Substitutions in a minibinder against the Wos2 CS domain

The target is the CS domain of Schizosaccharomyces pombe protein Wos2: TQIPEVLWAQRSNKDDAEKNVIYLTVLIPDAVDPKINLTPEKLVIDSKSGANAHYAVQIDFFKDIDVEKSKYSVTGRYIFFVLYKKELQEEFWPRLT

The starting design is an 86-residue minibinder: GMKIVEFKKDDLDIDIIILESKNNYLVQVVFFDENGDVVEGPAIIDGEDIDKKTFEKILNAKDPRKLVRKVLKKLGYDKLAKLLEQ

Predicted structure:
């Protein structure tokens, strides 16, 4: 089992919920039957990749995520998440986890 | 590094997300409606699509829309490229 590379960027705004977001990209090529479990506290991904590869990762977030508003998309080279921060704040998260 | 440049066109919010790690570089384009819902994208441009020199031009541009639009058209994303018109 391999751990995928994760890249992320963020926006923060104390007044505008849609601008309190984490853009998270998980590099799993040719994901097959991806199991994605998102809670306010963590993201767990378990996925096959092609015929013989397997990726798994758990990300424990620095602060809570608004699961109901958050979305993801699976592409041929990545799984991309738009994760909305539950708490609105001006300050950036100092880290993803 | 990382950088987000935001734009508005019509009723859409547009984020261009420029990411670089030790091994990878990405340019992502996401379009949102007035409610904050993603309505188009993400379009993801990576090292299979552009070379590092082109990525650096996008990263350093004050307004990367022209460069990103050109790349999207080359990749066949004509609808998304049109949404980036100034």
């Amino acid at each position: 089992t391999q751990i995928p590379e994760v890249l992320w960027a963020q926006r923060s705004n104390k007044d505008d919920a849609e601008k309190n977001v984490i853009y998270l990209t998980v590099l799993i090529p040719d994901a097959v039957d991806p199991k994605i479990n998102l809670t306010p506290e963590k993201l767990v991904i378990d996925s096959k990749s092609g015929a013989n590869a397997h990726y798994a990762v758990q990300i424990d977030f620095f602060k809570d995520i608004d699961v109901e508003k958050s979305k993801y998309s699976v592409t041929g080279r990545y799984i991309f998440f738009v994760l909305y921060k539950k708490e609105l704040q001006e300050e950036f998260w100092p880290r993803l986890t | 590094g990382m950088k987000i440049v935001e734009f508005k066109k019509d009723d859409l919010d547009i984020d261009i997300i420029i990411l670089e790690s030790k091994n990878n570089y990405l340019v992502q384009v996401v379009f949102f409606d007035e409610n904050g819902d993603v309505v188009e994208g993400p379009a993801i441009i990576d090292g299979e699509d552009i070379d590092k020199k082109t990525f650096e031009k996008i990263l350093n541009a004050k307004d990367p829309r022209k460069l990103v639009r050109k790349v999207l058209k080359k990749l066949g994303y004509d609808k998304l490229a049109k949404l980036l018109e100034q």

The site lies mostly on target strands, where Leu7, Ala9, Tyr23, Thr25, Tyr78 and Phe80 offer packing surface, and the target's Glu5, Arg11, Lys71 and Arg77 supply charges. All structures and outcomes here are computed, and only experiments could confirm them. Each mutant is compared with the template, the best design so far. Residues are the binder's unless marked as the target's.

Mutant 1. The starting design receives threonine in place of Ile44, asparagine in place of Glu48 and aspartate in place of Lys82. Ile44 rests on target Tyr78, Glu48 forms a salt bridge with target Arg77, and Lys82 has no lasting target contact. The mutant ranks worse. Thr44 keeps the tyrosine contact, but Asn48 only grazes the arginine, and Asp49 also loses its bridge to it. Lost charge pairing may be the cost, though no substitution is isolated.

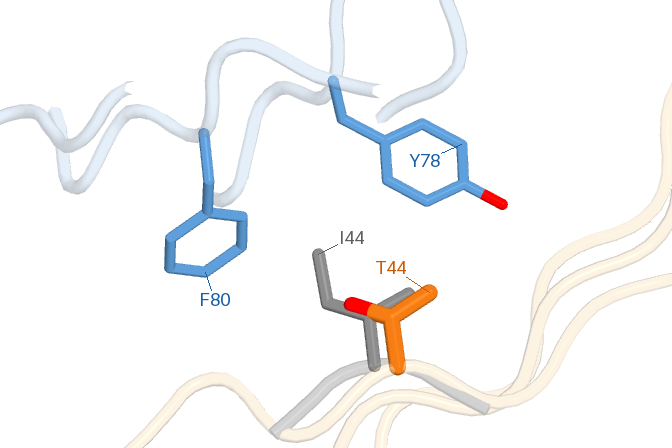
Threonine in place of Ile44 near target Tyr78 and Phe80, with the old side chain gray, the new one orange and target residues blue. The close-ups each come from a single predicted structure, whose polar contacts are dashed; only those that persist from model to model count as bonds in the text.

Mutant 2. This has threonine in place of Leu19, glutamine in place of Leu26 and isoleucine in place of Gln28. Between them, the leucines cover target Leu7, Ala9, Thr25 and Tyr78, while Gln28 hydrogen-bonds to target Thr25 and touches target Phe80. It ranks about the same and is not kept. Thr19 bonds to the backbone of target Trp8, Ile28 keeps the phenylalanine contact, and Gln26 takes over the bond to target Thr25, so the changes may offset one another.

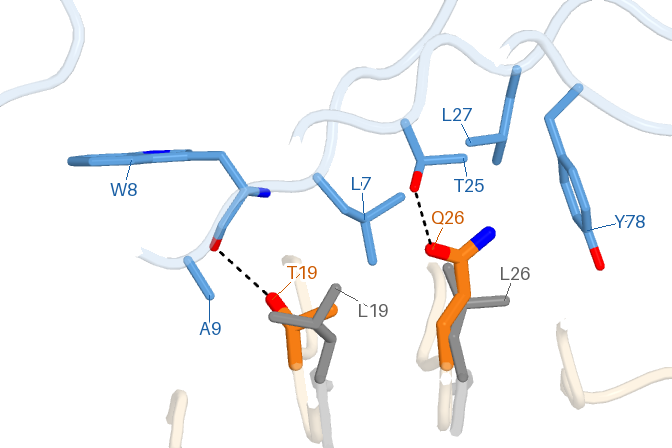
Glutamine in place of Leu26 and threonine in place of Leu19, with target Leu7, Trp8 and Thr25.

Mutant 3. Glycine goes in place of Asn24, which hydrogen-bonds to target Glu5, and leucine in place of Ile44, which lies against target Tyr78. The result ranks worse. Leu44 touches target Arg77 and Tyr78, but Gly24 has no stable partner, and Leu19, Ser21 and Leu26 each lose some packing. Glycine may loosen the loop, although the leucine could also contribute.

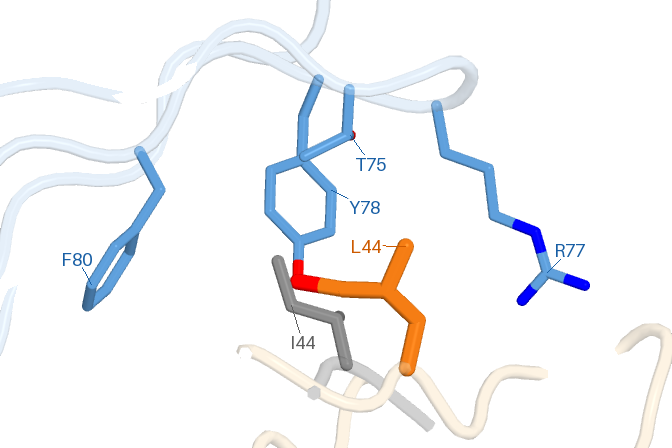
Leucine in place of Ile44, beside target Arg77 and Tyr78.

Mutant 4. The substitutions are tyrosine in place of Met2, which touches target Ala9, and threonine in place of Ile44, on target Tyr78. This pair ranks better and becomes the template. Both new residues keep the old partners, and Leu19 slips off target Ala9, so the contacts do not explain the gain.

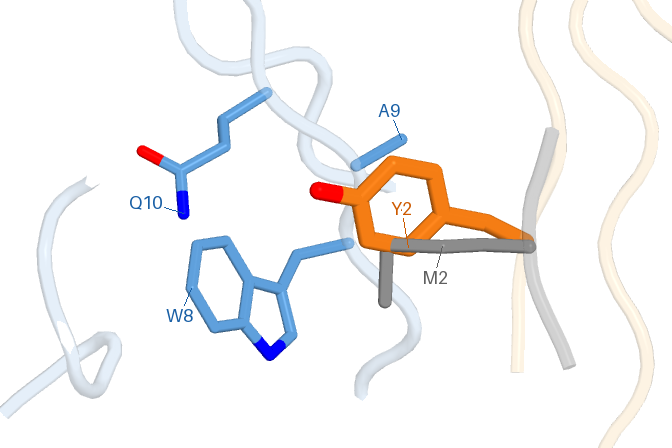
Tyrosine in place of Met2, with target Trp8, Ala9 and Gln10.

Mutant 5. Next come valine in place of Leu19, serine in place of Asn24 and asparagine in place of Glu48. In the template, Leu19 touches target Leu7 and Trp8, Asn24 bonds to target Glu5 and meets target Leu27, and Glu48 leans on target Arg77 without a salt bridge. The mutant ranks far better, and all three are carried forward. Val19 keeps its predecessor's contacts, while Asn48 leaves the arginine. Ser24 bonds to target Glu5 through both backbone and side chain and touches target Leu7, and Tyr2 gains a hydrogen bond to target Gln10. The smaller residues may seat this edge of the binder more closely, but the credit cannot be divided.

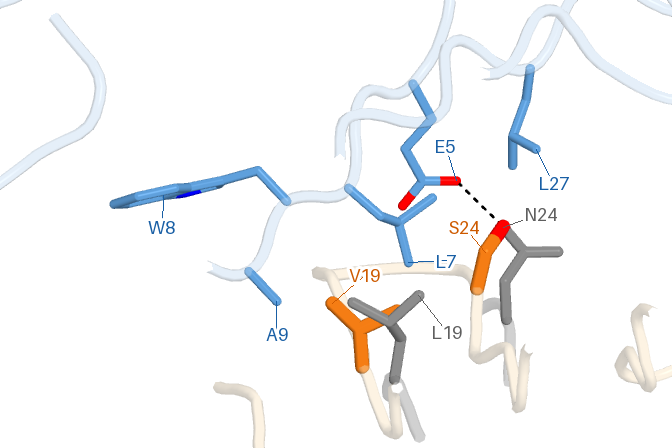
Serine in place of Asn24 and valine in place of Leu19, with target Glu5, Leu7 and Trp8.

Mutant 6. The sole substitution is glutamate in place of Asp37, a loop residue that scarcely reaches target Lys71. Ranking slightly better, the mutant becomes the template. Glu37 forms a salt bridge with that lysine, probably because the extra methylene brings its carboxylate within range.

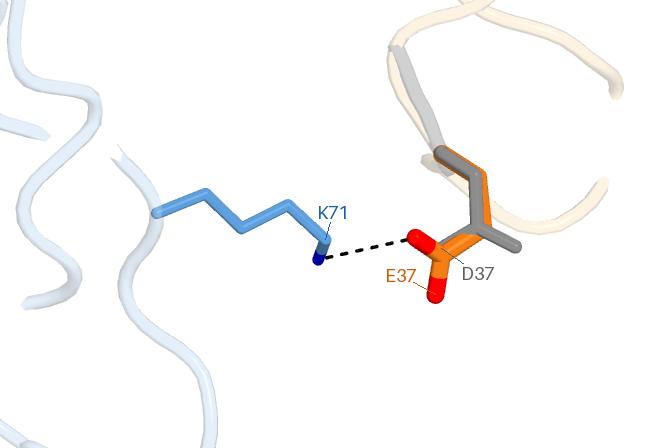
Glutamate in place of Asp37, beside target Lys71.

Mutant 7. Three loop residues without lasting target contacts change: glycine in place of Asp11, lysine in place of Gly47 and lysine in place of Tyr77. The ranking is essentially unchanged, and the template stays. Gly11 and Lys47 find no partner, while Lys77 comes near target Arg77 and Lys8 near target Lys19. Any repulsion between these like charges appears small or offset.

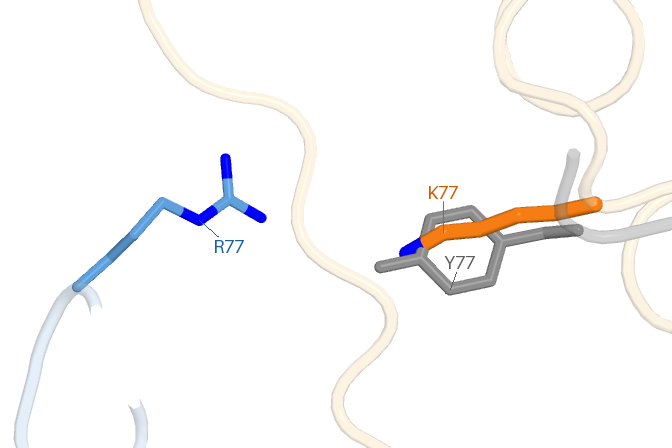
Lysine in place of binder Tyr77, with target Arg77.

Mutant 8. Serine goes in place of Gln28, which bonds to target Thr25 and lies on target Phe80, and aspartate in place of Lys82, a helix residue outside the interface. The mutant ranks about level with the template and is set aside. Ser28 keeps the phenylalanine contact but loses the hydrogen bond, and Asp82 stays unengaged. A new backbone bond from Thr44 to target Tyr78 may compensate.

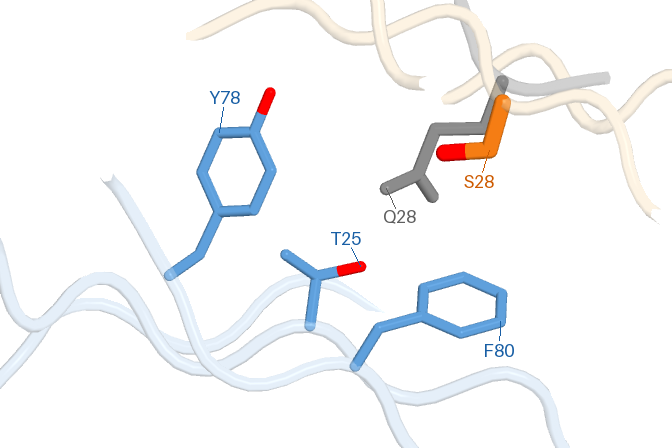
Serine in place of Gln28, with target Thr25, Tyr78 and Phe80.

Mutant 9. This carries glutamine in place of Glu6, isoleucine in place of Ser21 and tryptophan in place of Ser24. Glu6 pairs with target Arg11, and both serines hydrogen-bond to target Glu5 and touch target Leu7. It ranks far worse. The modelled complex is too uncertain for new contacts to be read. Plausibly, bulky side chains crowd the loop and remove its hydroxyl bonds, while neutral glutamine forfeits a salt bridge.

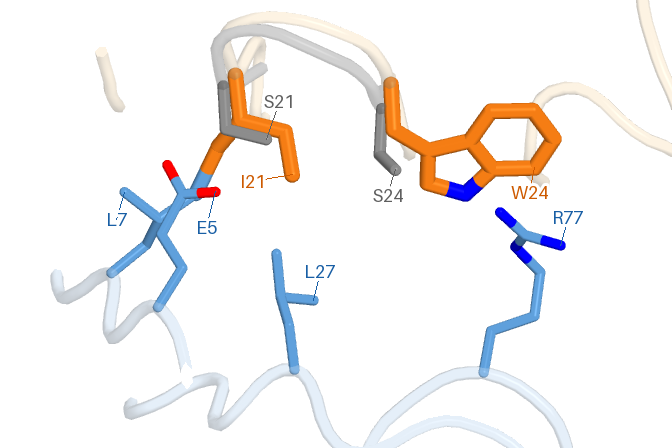
Isoleucine in place of Ser21 and tryptophan in place of Ser24, with target Glu5 and Leu7 and the old binder overlaid on the new pose.

Mutant 10. Methionine goes in place of Gly36, which only brushes target Glu18 and Tyr84. The ranking hardly moves, so glycine stays. Met36 lies against target Glu18, a charged loop residue that probably offers little to a hydrophobic side chain.

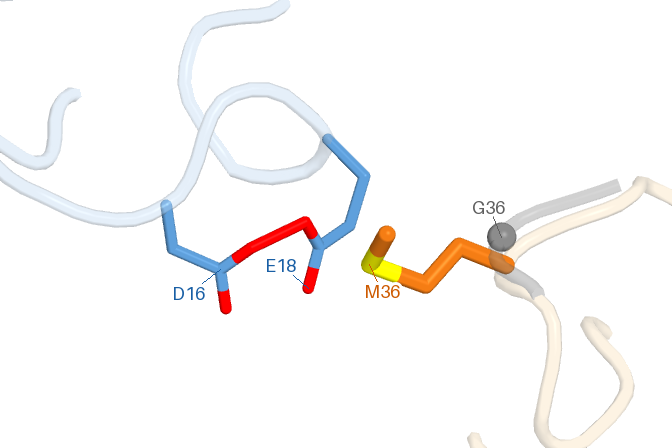
Methionine in place of Gly36, with target Asp16 and Glu18.

Mutant 11. Here alanine is in place of Phe31, a strand residue with no persistent target contact. The mutant ranks worse. Ala31 has no such contact either, yet Ser24 and Thr44 lose backbone bonds to target Glu5 and Arg77, respectively, and Pro42 leaves target Tyr78. The phenylalanine likely supports the fold that positions them.

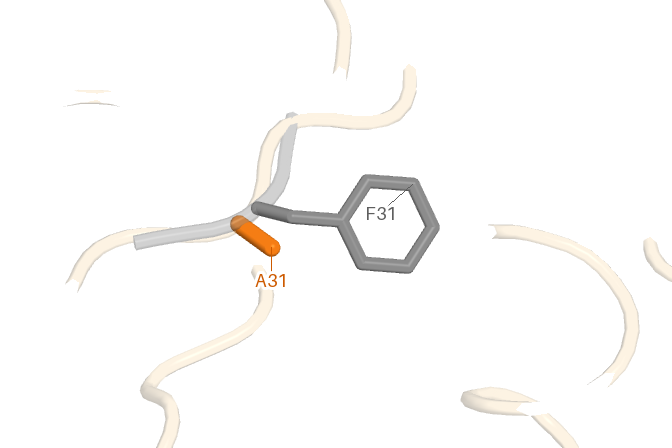
Alanine in place of Phe31, with no target residue near enough to draw.

Mutant 12. Alanine in place of Phe31 is now combined with lysine in place of Tyr77; neither original residue steadily touches the target. The combination ranks worse than the template. Neither new residue engages, while Val30, Pro42 and Thr44 lose packing against target Phe80, Tyr78 and Arg77, respectively. Given mutant 11, the alanine is the likelier cause.

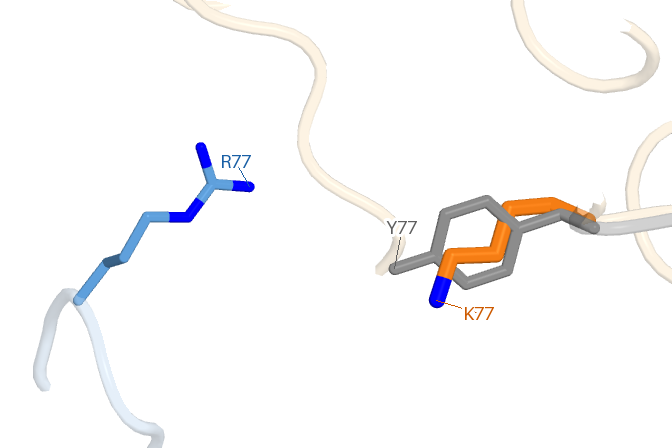
Lysine in place of binder Tyr77, shown with target Arg77.

Mutant 13. The substitutions are histidine in place of Lys22, methionine in place of Pro42 and glutamine in place of Asp46. Lys22 skims target Glu5, Pro42 sits against target Tyr78 and Phe80, and Asp46 forms a salt bridge with target Arg77. Together they rank worse. His22 remains marginal, Met42 keeps only the phenylalanine, and Gln46 trades the salt bridge for a hydrogen bond. Losing either the charge or the rigid proline could account for the result.

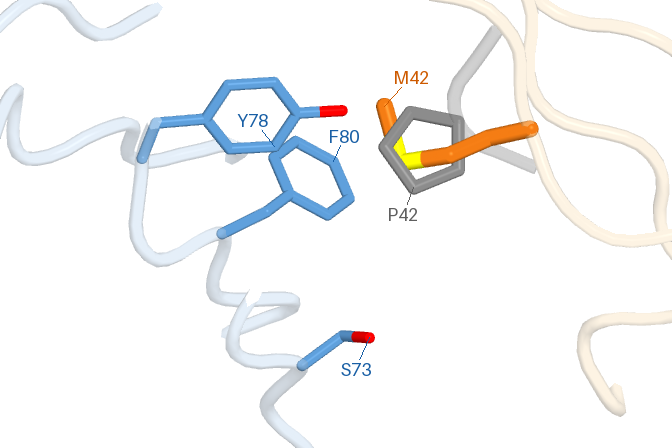
Methionine in place of Pro42, with target Ser73, Tyr78 and Phe80.

Mutant 14. Asparagine goes in place of Gln28, the partner of target Thr25 and Phe80. This ranks worse. Asn28 keeps both contacts, but Asn23 and Ser24 lose their backbone bonds to target Glu5. Holding the threonine with a shorter amide may shift the binder at that loop's expense.

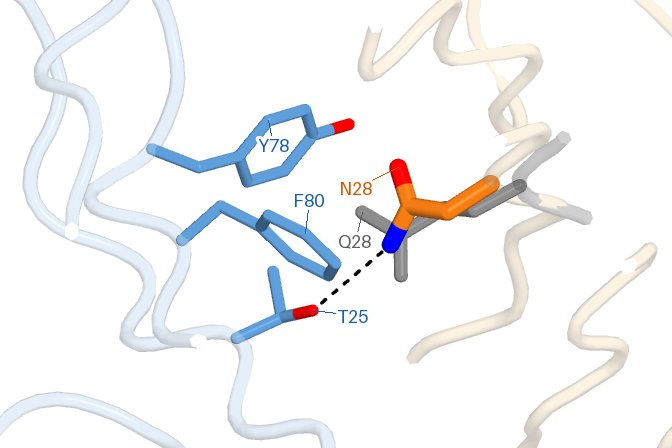
Asparagine in place of Gln28, with target Thr25, Tyr78 and Phe80.

Mutant 15. This has histidine in place of Asn23, which makes a backbone bond to target Glu5, and threonine in place of Asp49, which pairs with target Arg77. It ranks much like the template, which is retained. His23 preserves the backbone bond, which needs no particular side chain. Thr49 loses the salt bridge, perhaps tolerably because Asp46 still pairs with the arginine.

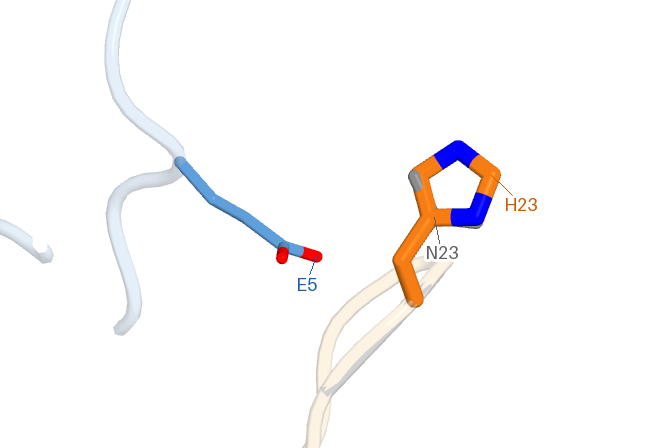
Histidine in place of Asn23, beside target Glu5.

Mutant 16. Serine goes in place of Gln28, which contacts target Thr25 and Phe80, and aspartate in place of Glu37, which bridges to target Lys71. The mutant ranks worse. The shorter residues only graze the phenylalanine and lysine, and the backbone bonds from Asn23 and Ser24 to target Glu5 disappear. Undoing the slight gain of mutant 6 probably contributes; serine, tolerated in mutant 8, may add to the cost here.

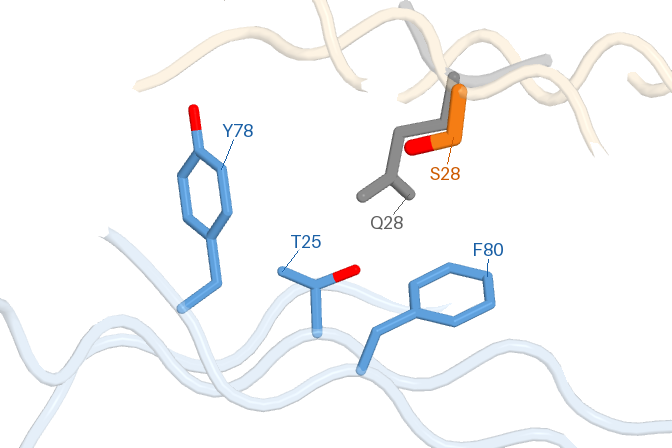
Serine in place of Gln28, near target Thr25 and Phe80.

The best design is mutant 6, which ranks far better than the start and has a confidently predicted interface. It carries Tyr2, Val19, Ser24, Glu37, Thr44 and Asn48: GYKIVEFKKDDLDIDIIIVESKNSYLVQVVFFDENGEVVEGPATIDGNDIDKKTFEKILNAKDPRKLVRKVLKKLGYDKLAKLLEQ

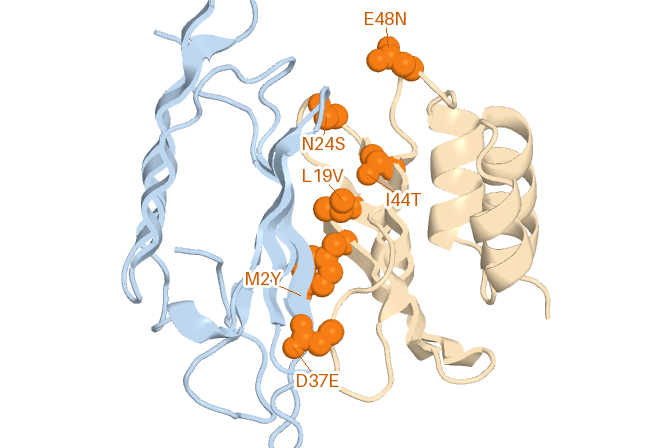
The final complex, with the target pale blue, the binder pale orange and side chains that differ from the start as orange spheres.

The predictions favor a largely hydrophobic binder sheet with polar partners around it. Tyr2, Ile4, Ile17, Val19, Leu26, Val30 and Phe32 cover the target surface around Leu7, Ala9, Tyr23 and Phe80, although several of these binder positions are never varied. Pro42 and Thr44 meet target Tyr78, and Gln28 bonds to target Thr25. Small hydrogen-bonding residues at 21 and 24 suit target Glu5, and the largest gain comes with Val19, Ser24 and Asn48 together. Acidic side chains answer the target's positive charges: Glu6 and Asp15 at target Arg11, Asp46 and the apparently dispensable Asp49 at target Arg77, and Glu37, slightly preferred over aspartate, at target Lys71. The predictions argue against asparagine at 28 and against trimming Phe31 to alanine, even though it lies outside the interface. Less certainly, since these changes come in groups, they disfavor bulk at 21 and 24, glycine at 24, methionine at 42 and loss of the charge at 6 or 46.